Nanobody substitutions at the interface with primosomal replication protein N

The nanobody covered a patch of primosomal replication protein N, from Pseudomonadota, where a helix lies beside the C-terminal strand. All structures and binding outcomes described here were computed, not measured. Residues are numbered sequentially along each chain, without an antibody numbering scheme.

Target: MQRHRLRQQKRRQRQRKQGLSSNRCVIEGEVIESEGLRYTPAGLARVAFKLRHTSMQQEAGMQRQVQCVVSALALGEAAMQVSRLQPGQQVKAEGFLAQRSLKIAQLVLHIDNVTLR

Starting nanobody: DVQLVESGGGSVQAGGSLRLSCAASGKTDIIIAMGWFRQAPGKEREGVAAGTTNHPSTYYADSVKGRFTVSLDNAENTVYLQMNSLKPEDTALYYCAASNRVTGKLYRLENYAYWGQGTQVTVSS

Co-folded model of the target and the binder:
């Protein structure tokens, strides 16, 4: 009884700490590449795709055109859902940023929310 | 940018049937799910039935399984709710809803960005 309660309390505190450390990225773009549905060795669904973003931004009091390609990754149920995206579709993607690996510093957007625009 | 127009509500005796319809117009290419929610007096709005437009997936509330059928006509951007074996407990304002959220559960209110005006269904005992 007490061990179960303590474990639940520790999980809640850890979730609160994770919530205090911000890592949220929101970007709109066009789907341009998708590897399609794949699976990790553990059987978790995985979809990697790319978004082309274009916008006009204000930076240091000046207007600037921004063009970039964002690498995105979805896992699990989100992967199953985004696997149906087609090239050319406009989306708003949200998630957190992480390095591709411990050795590769390239950023990847880990998707938890996508809406069609 | 998406408009929903509902029809088919009304009054019926317990055991009867009604068919609701909801047509979407405007920017319909962004719709990936359509469905029905209801709100009875004094209760929270709840999901009734919904389906996806881009693959065969449906949701039904436990209270309506086997009695209600949701169907989508993608060519007409229309969702239907066939309600059979109606009970007084089904009395509510029924809302059509549409979602552009690729990631999410069909039963969750927050995943639906577009809503109709609601149509009243009243089932008398």

At the start, the binder's CDR3 ran along the target strand, with Asn100, Val102 and Thr103 making backbone hydrogen bonds to target Leu116 and Val114. In CDR1, Ile30 and Ile32 lay against target Leu116, while His55 in CDR2 rested on target Arg84. Every substitution below was made in the binder.

Changing threonine 103 to tryptophan in CDR3 left predicted affinity far below that of the starting design. The threonine had hydrogen-bonded to target Asn113 and Val114. The indole touched more of the target but made none of those bonds, and binder Lys105 lost its salt bridge with target Glu77. The bulky ring probably pried the loop away from its polar partners.

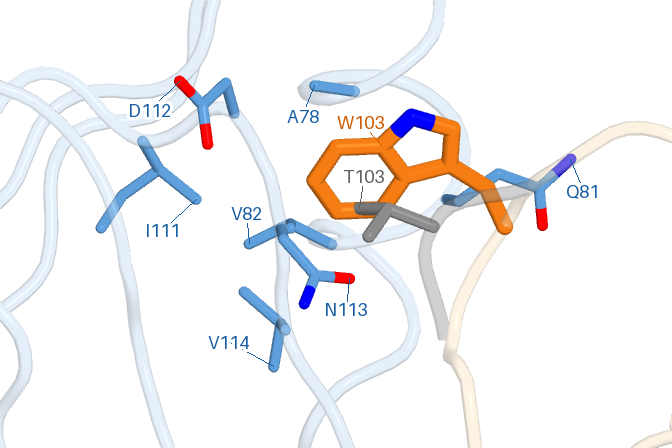
Threonine 103 to tryptophan near target Gln81, Asn113 and Val114, with the old side chain gray, the new one orange and target residues blue. Here and below, any dashes link polar atoms that lie close in one sampled model; the discussion ignores those that don't recur across predictions.

A variant combining isoleucine 30 to leucine, asparagine 54 to alanine and arginine 101 to methionine had lower predicted affinity than the starting design. Leu30 kept the contacts with target Leu116 and Arg117, and position 54 in CDR2 remained peripheral. Met101 only grazed the strand, where arginine had bonded to target Asn113 and lain against Thr115. That looser fit may have contributed, but it was not tested alone.

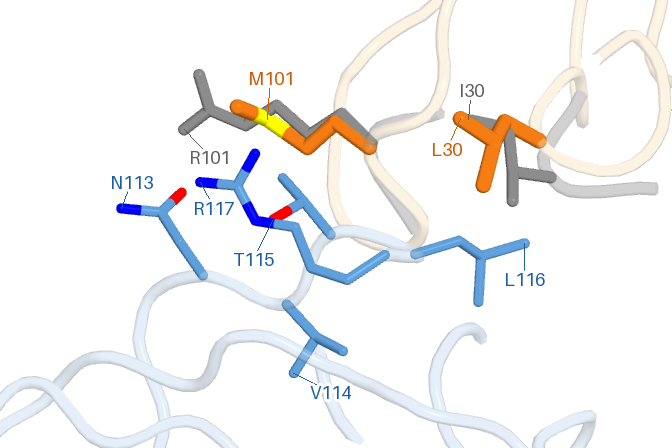
Arginine 101 to methionine and isoleucine 30 to leucine beside target Asn113 through Arg117.

With asparagine 100 to threonine, threonine 103 to tryptophan and glycine 104 to arginine in place, the target was predicted to be engaged far worse. No reliable binding arrangement emerged. The original residues had hydrogen-bonded to target Leu116, Val114 and Gln81, respectively. The tryptophan had already been costly alone, so the effects of the other two were unclear.

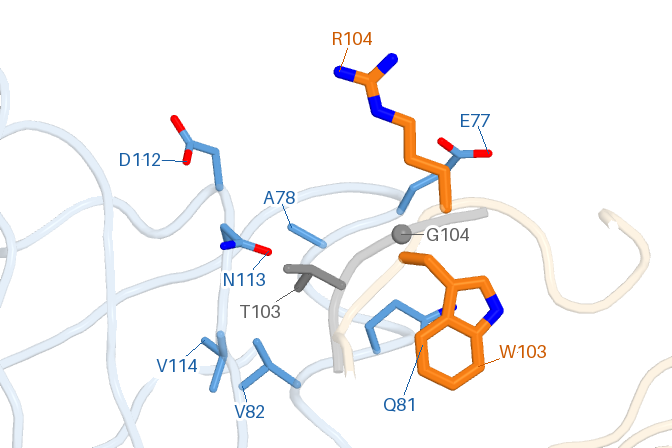
Threonine 103 to tryptophan and glycine 104 to arginine near target Glu77, Gln81 and Val114.

For isoleucine 30 to threonine, predicted binding was greatly weakened, and the nanobody could not be placed with confidence. The isoleucine had covered target Leu116 and Arg117. Threonine is also branched, but it is smaller and carries a hydroxyl, which suggested that this CDR1 contact needed hydrophobic bulk.

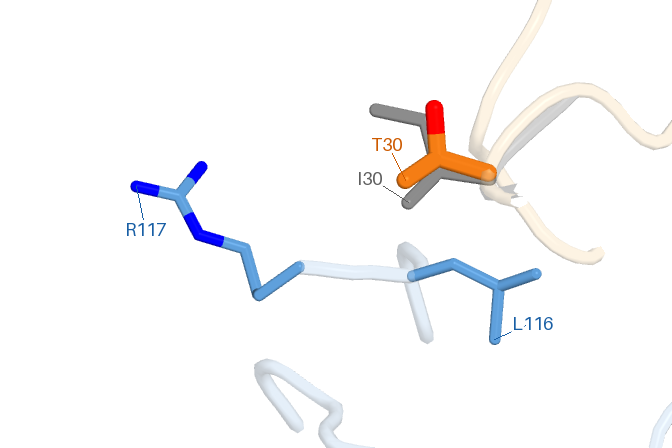
Isoleucine 30 to threonine, overlaid on the earlier pose, beside target Leu116 and Arg117.

Together, asparagine 100 to proline, arginine 101 to lysine and lysine 105 to serine were predicted to strongly disfavor complex formation, leaving no dependable pose. Proline lacks both the backbone NH and the side-chain amide available to Asn100 for bonding with target Leu116. Lysine offers fewer hydrogen-bond donors than arginine, and serine cannot form a salt bridge with target Glu77. Any of these could have mattered.

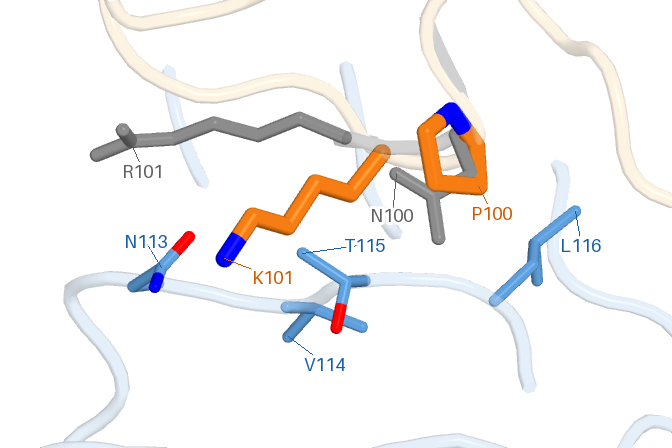
Arginine 101 to lysine and asparagine 100 to proline, overlaid on the earlier pose, along target Asn113 through Leu116.

Changing valine 102 to glutamate sharply diminished predicted affinity, and the binding mode became uncertain. The valine had sat between helix and strand, against target Gln81, Val82, Val114 and Leu116. A carboxylate in this largely nonpolar groove would probably lose water without gaining a charged partner.

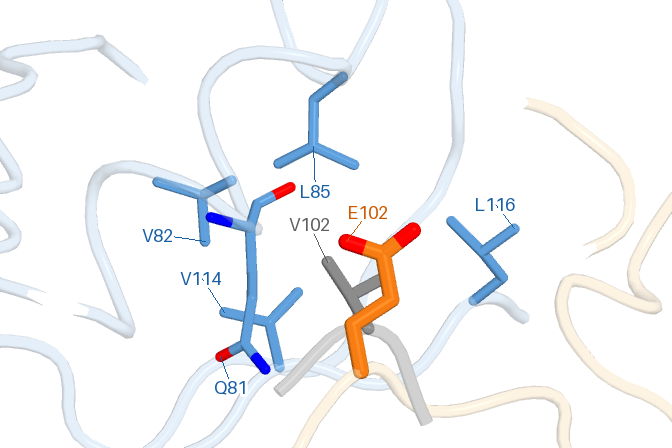
Valine 102 to glutamate, overlaid on the earlier pose, among target Val82, Leu85, Val114 and Leu116.

The variant carrying valine 102 to aspartate had far lower predicted affinity than the starting design and no settled pose. Aspartate is closer to valine in size than glutamate is, so charge seemed a likelier obstacle in the groove than length.

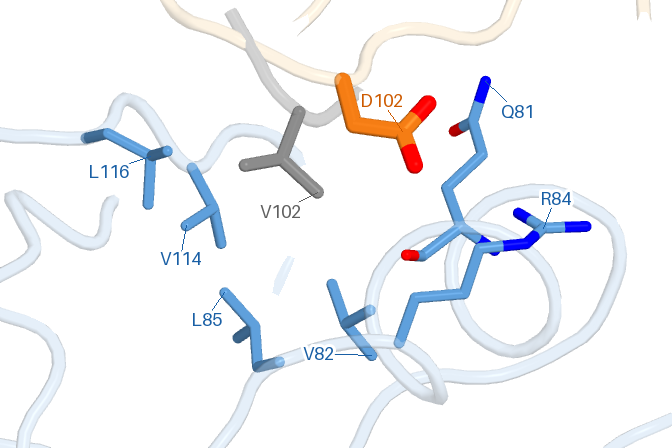
Valine 102 to aspartate, overlaid on the earlier pose, among target Val82, Val114 and Leu116.

With asparagine 100 to glutamine in place, predicted engagement was much poorer, and no trustworthy complex formed. Asn100 had bonded to the backbone of target Leu116 through both its main chain and its side chain. Glutamine keeps the amide but adds a methylene, which plausibly put that group out of register.

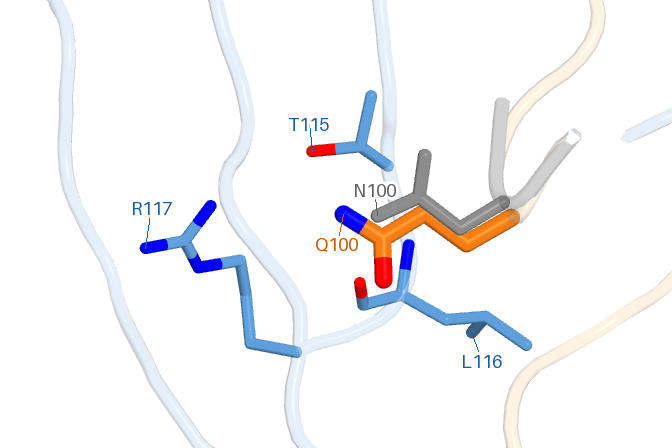
Asparagine 100 to glutamine, overlaid on the earlier pose, beside target Thr115, Leu116 and Arg117.

For aspartate 29 to serine, isoleucine 32 to leucine and glycine 104 to serine, predicted binding improved over the starting design. Ser29 stayed at the margin, Leu32 kept the contact with target Leu116, and Ser104 gave up the glycine's backbone bond to target Gln81.

The nanobody shifted, so that its Lys27 bonded to the backbone of target Arg117, its Thr52 met Gln81, and its Asn54 bonded to the Gln81 backbone. These gains apparently outweighed the losses, which included the bond from binder Arg101 to target Asn113. No single substitution could be credited, and all three were carried forward as the best design so far.

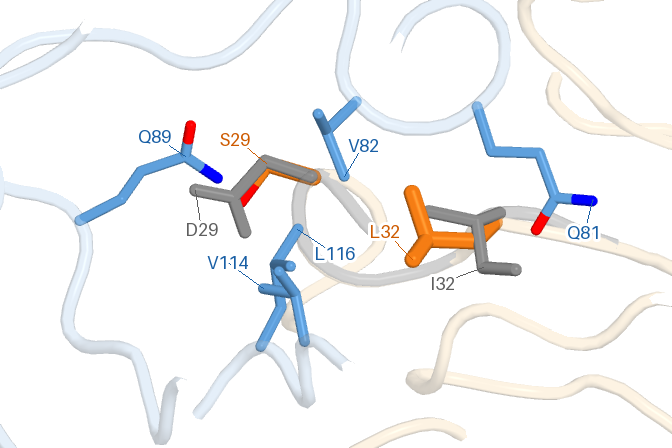
Isoleucine 32 to leucine and aspartate 29 to serine near target Gln89 and Leu116, with the old binder overlaid on the new pose.

Isoleucine 30 to serine was predicted to strongly disfavor the complex relative to the best design so far, and its placement was unresolved. As with threonine, a small polar side chain probably could not replace the cover that isoleucine gave target Leu116 and Arg117.

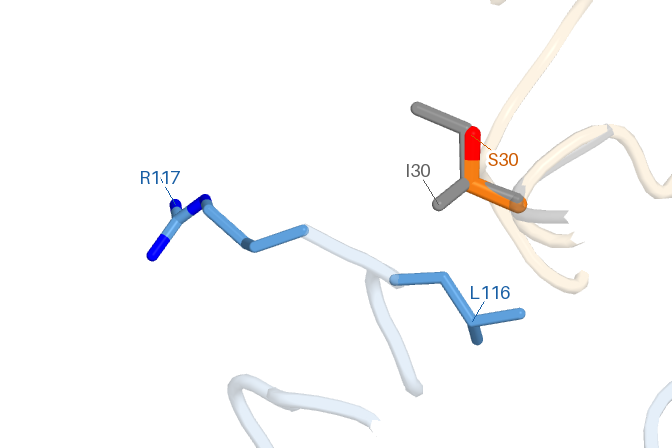
Isoleucine 30 to serine, overlaid on the earlier pose, beside target Leu116 and Arg117.

Changing histidine 55 to serine in CDR2 improved predicted affinity over the best design so far. In the shifted pose, the histidine had bonded to target Glu77 and touched Met80, and serine did both. Binder Ser57 gained its own bond to Glu77, and binder Asn54 settled against target Gln81. The smaller side chain may have let the loop approach the helix more closely. This substitution was kept.

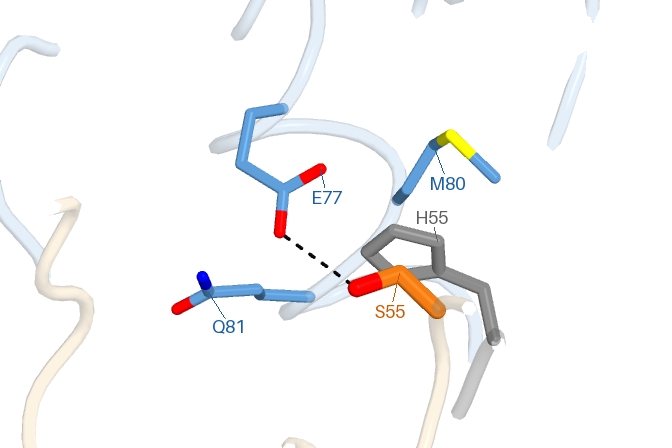
Histidine 55 to serine beside target Glu77, Met80 and Gln81.

A variant with leucine 32 to valine, serine 57 to asparagine and threonine 103 to aspartate fell far below the best design so far in predicted affinity. Val32 still touched target Leu116, but Asn57 lost the bond to target Glu77. Asp103 bonded to target Gln81 while bringing its negative charge near Glu77, a probable source of repulsion. The pose moved, and the contacts gained earlier by binder Lys27 and Thr52 disappeared, as did the Asn54 bond to Gln81.

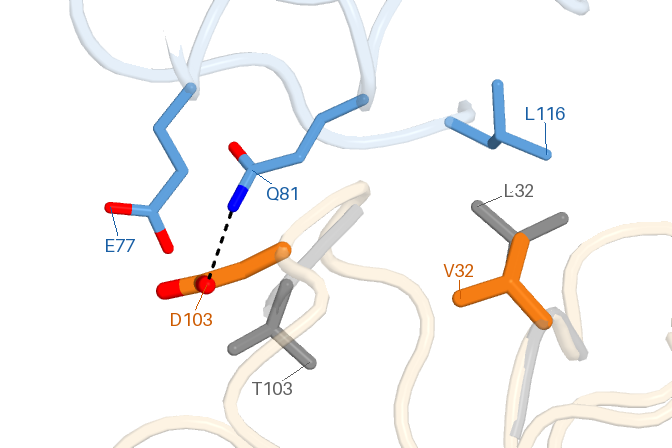
Leucine 32 to valine and threonine 103 to aspartate near target Glu77, Gln81 and Leu116, with the old binder overlaid on the new pose.

With leucine 32 to arginine, threonine 52 to serine and threonine 103 to serine in place, predicted engagement was far worse and no credible pose was found. Arginine put a charge where leucine had met target Leu116, and each serine removed a methyl group from a residue contacting target Gln81. Their separate effects were unknown.

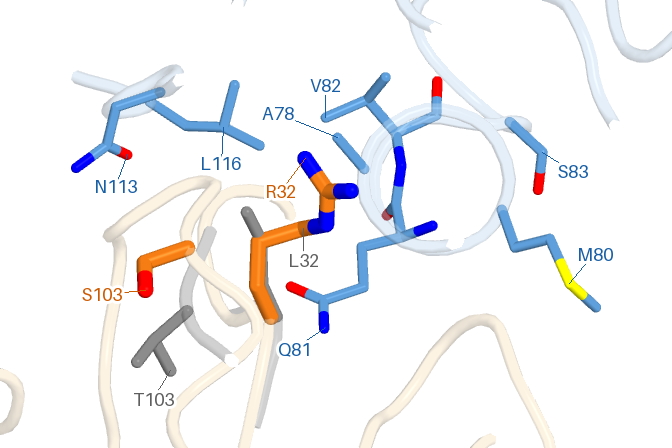
Leucine 32 to arginine and threonine 103 to serine, overlaid on the earlier pose, near target Gln81, Val82 and Leu116.

For leucine 32 to tyrosine alone, predicted binding was much weaker than for the best design so far. The tyrosine only skimmed target Leu116, and the nanobody moved. Binder Arg101 regained its bond to target Asn113, but Lys27 lost its bond to Arg117, Thr52 left Gln81, and Asn54 lost its bond there. The ring was probably too large for the space that leucine had filled.

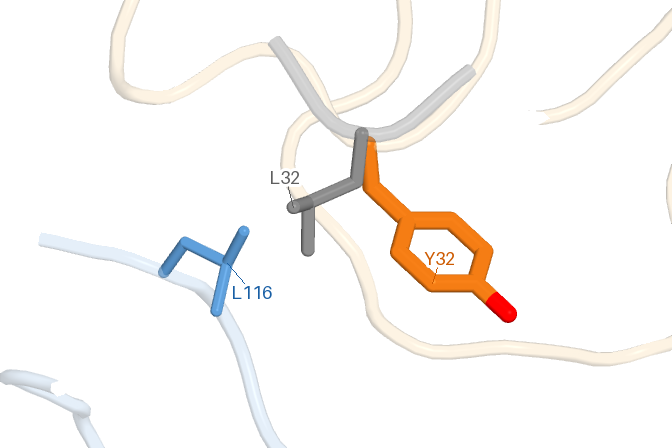
Leucine 32 to tyrosine beside target Leu116, with the old binder overlaid on the new pose.

Combining leucine 32 to tyrosine, threonine 52 to valine and serine 57 to threonine was predicted to strongly disfavor complex formation. In a displaced pose, Tyr32 again hardly reached target Leu116, Val52 had left target Gln81, and Thr57 bonded to target Arg84 instead of Glu77. The tyrosine alone could have accounted for the decline.

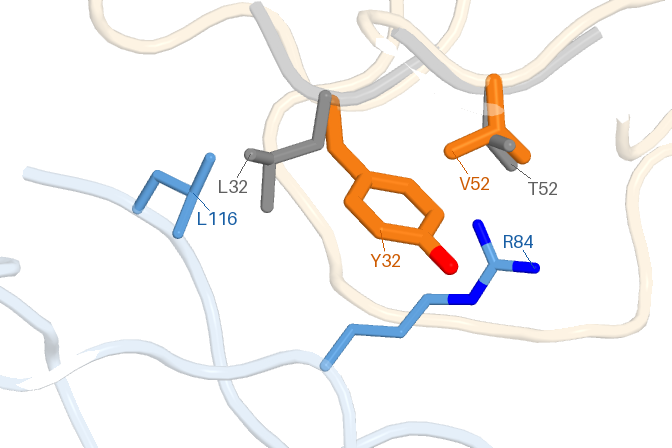
Leucine 32 to tyrosine and threonine 52 to valine near target Arg84 and Leu116, with the old binder overlaid on the new pose.

The best design overall carried aspartate 29 to serine, isoleucine 32 to leucine, histidine 55 to serine and glycine 104 to serine. It was predicted to bind better than the starting nanobody, with a confidently modelled interface.

Final nanobody: DVQLVESGGGSVQAGGSLRLSCAASGKTSIILAMGWFRQAPGKEREGVAAGTTNSPSTYYADSVKGRFTVSLDNAENTVYLQMNSLKPEDTALYYCAASNRVTSKLYRLENYAYWGQGTQVTVSS

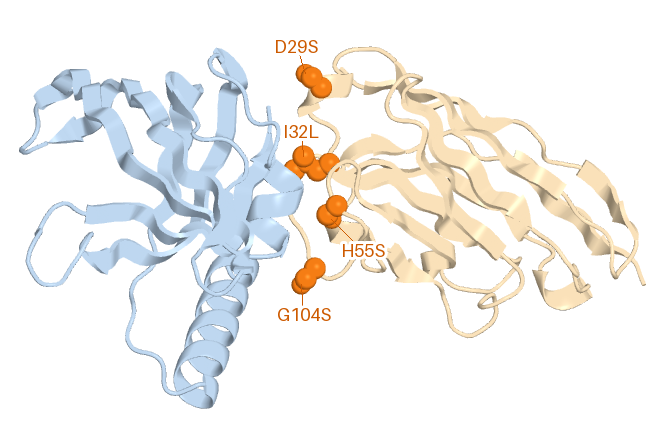
The whole final complex, with the target pale blue, the binder pale orange and side chains that differ from the start as orange spheres.

The predictions favored a binder that paired with the target's terminal strand while also holding the helix. In CDR3, that meant asparagine at 100 for the Leu116 backbone, compact nonpolar valine at 102 between Val114 and the helix, and threonine at 103 beside Gln81. In CDR1, isoleucine at 30 and leucine at 32 gave aliphatic cover to target Leu116, while Lys27 reached Arg117. In CDR2, Thr52 and Asn54 met target Gln81, and small serines at 55 and 57 bonded to Glu77.

The predictions argued against small polar residues at binder position 30, tyrosine at 32, a longer amide at 100, acids at 102 and tryptophan at 103. Aspartate at 103, close to target Glu77, also looked unfavorable, although it was tested only in combination.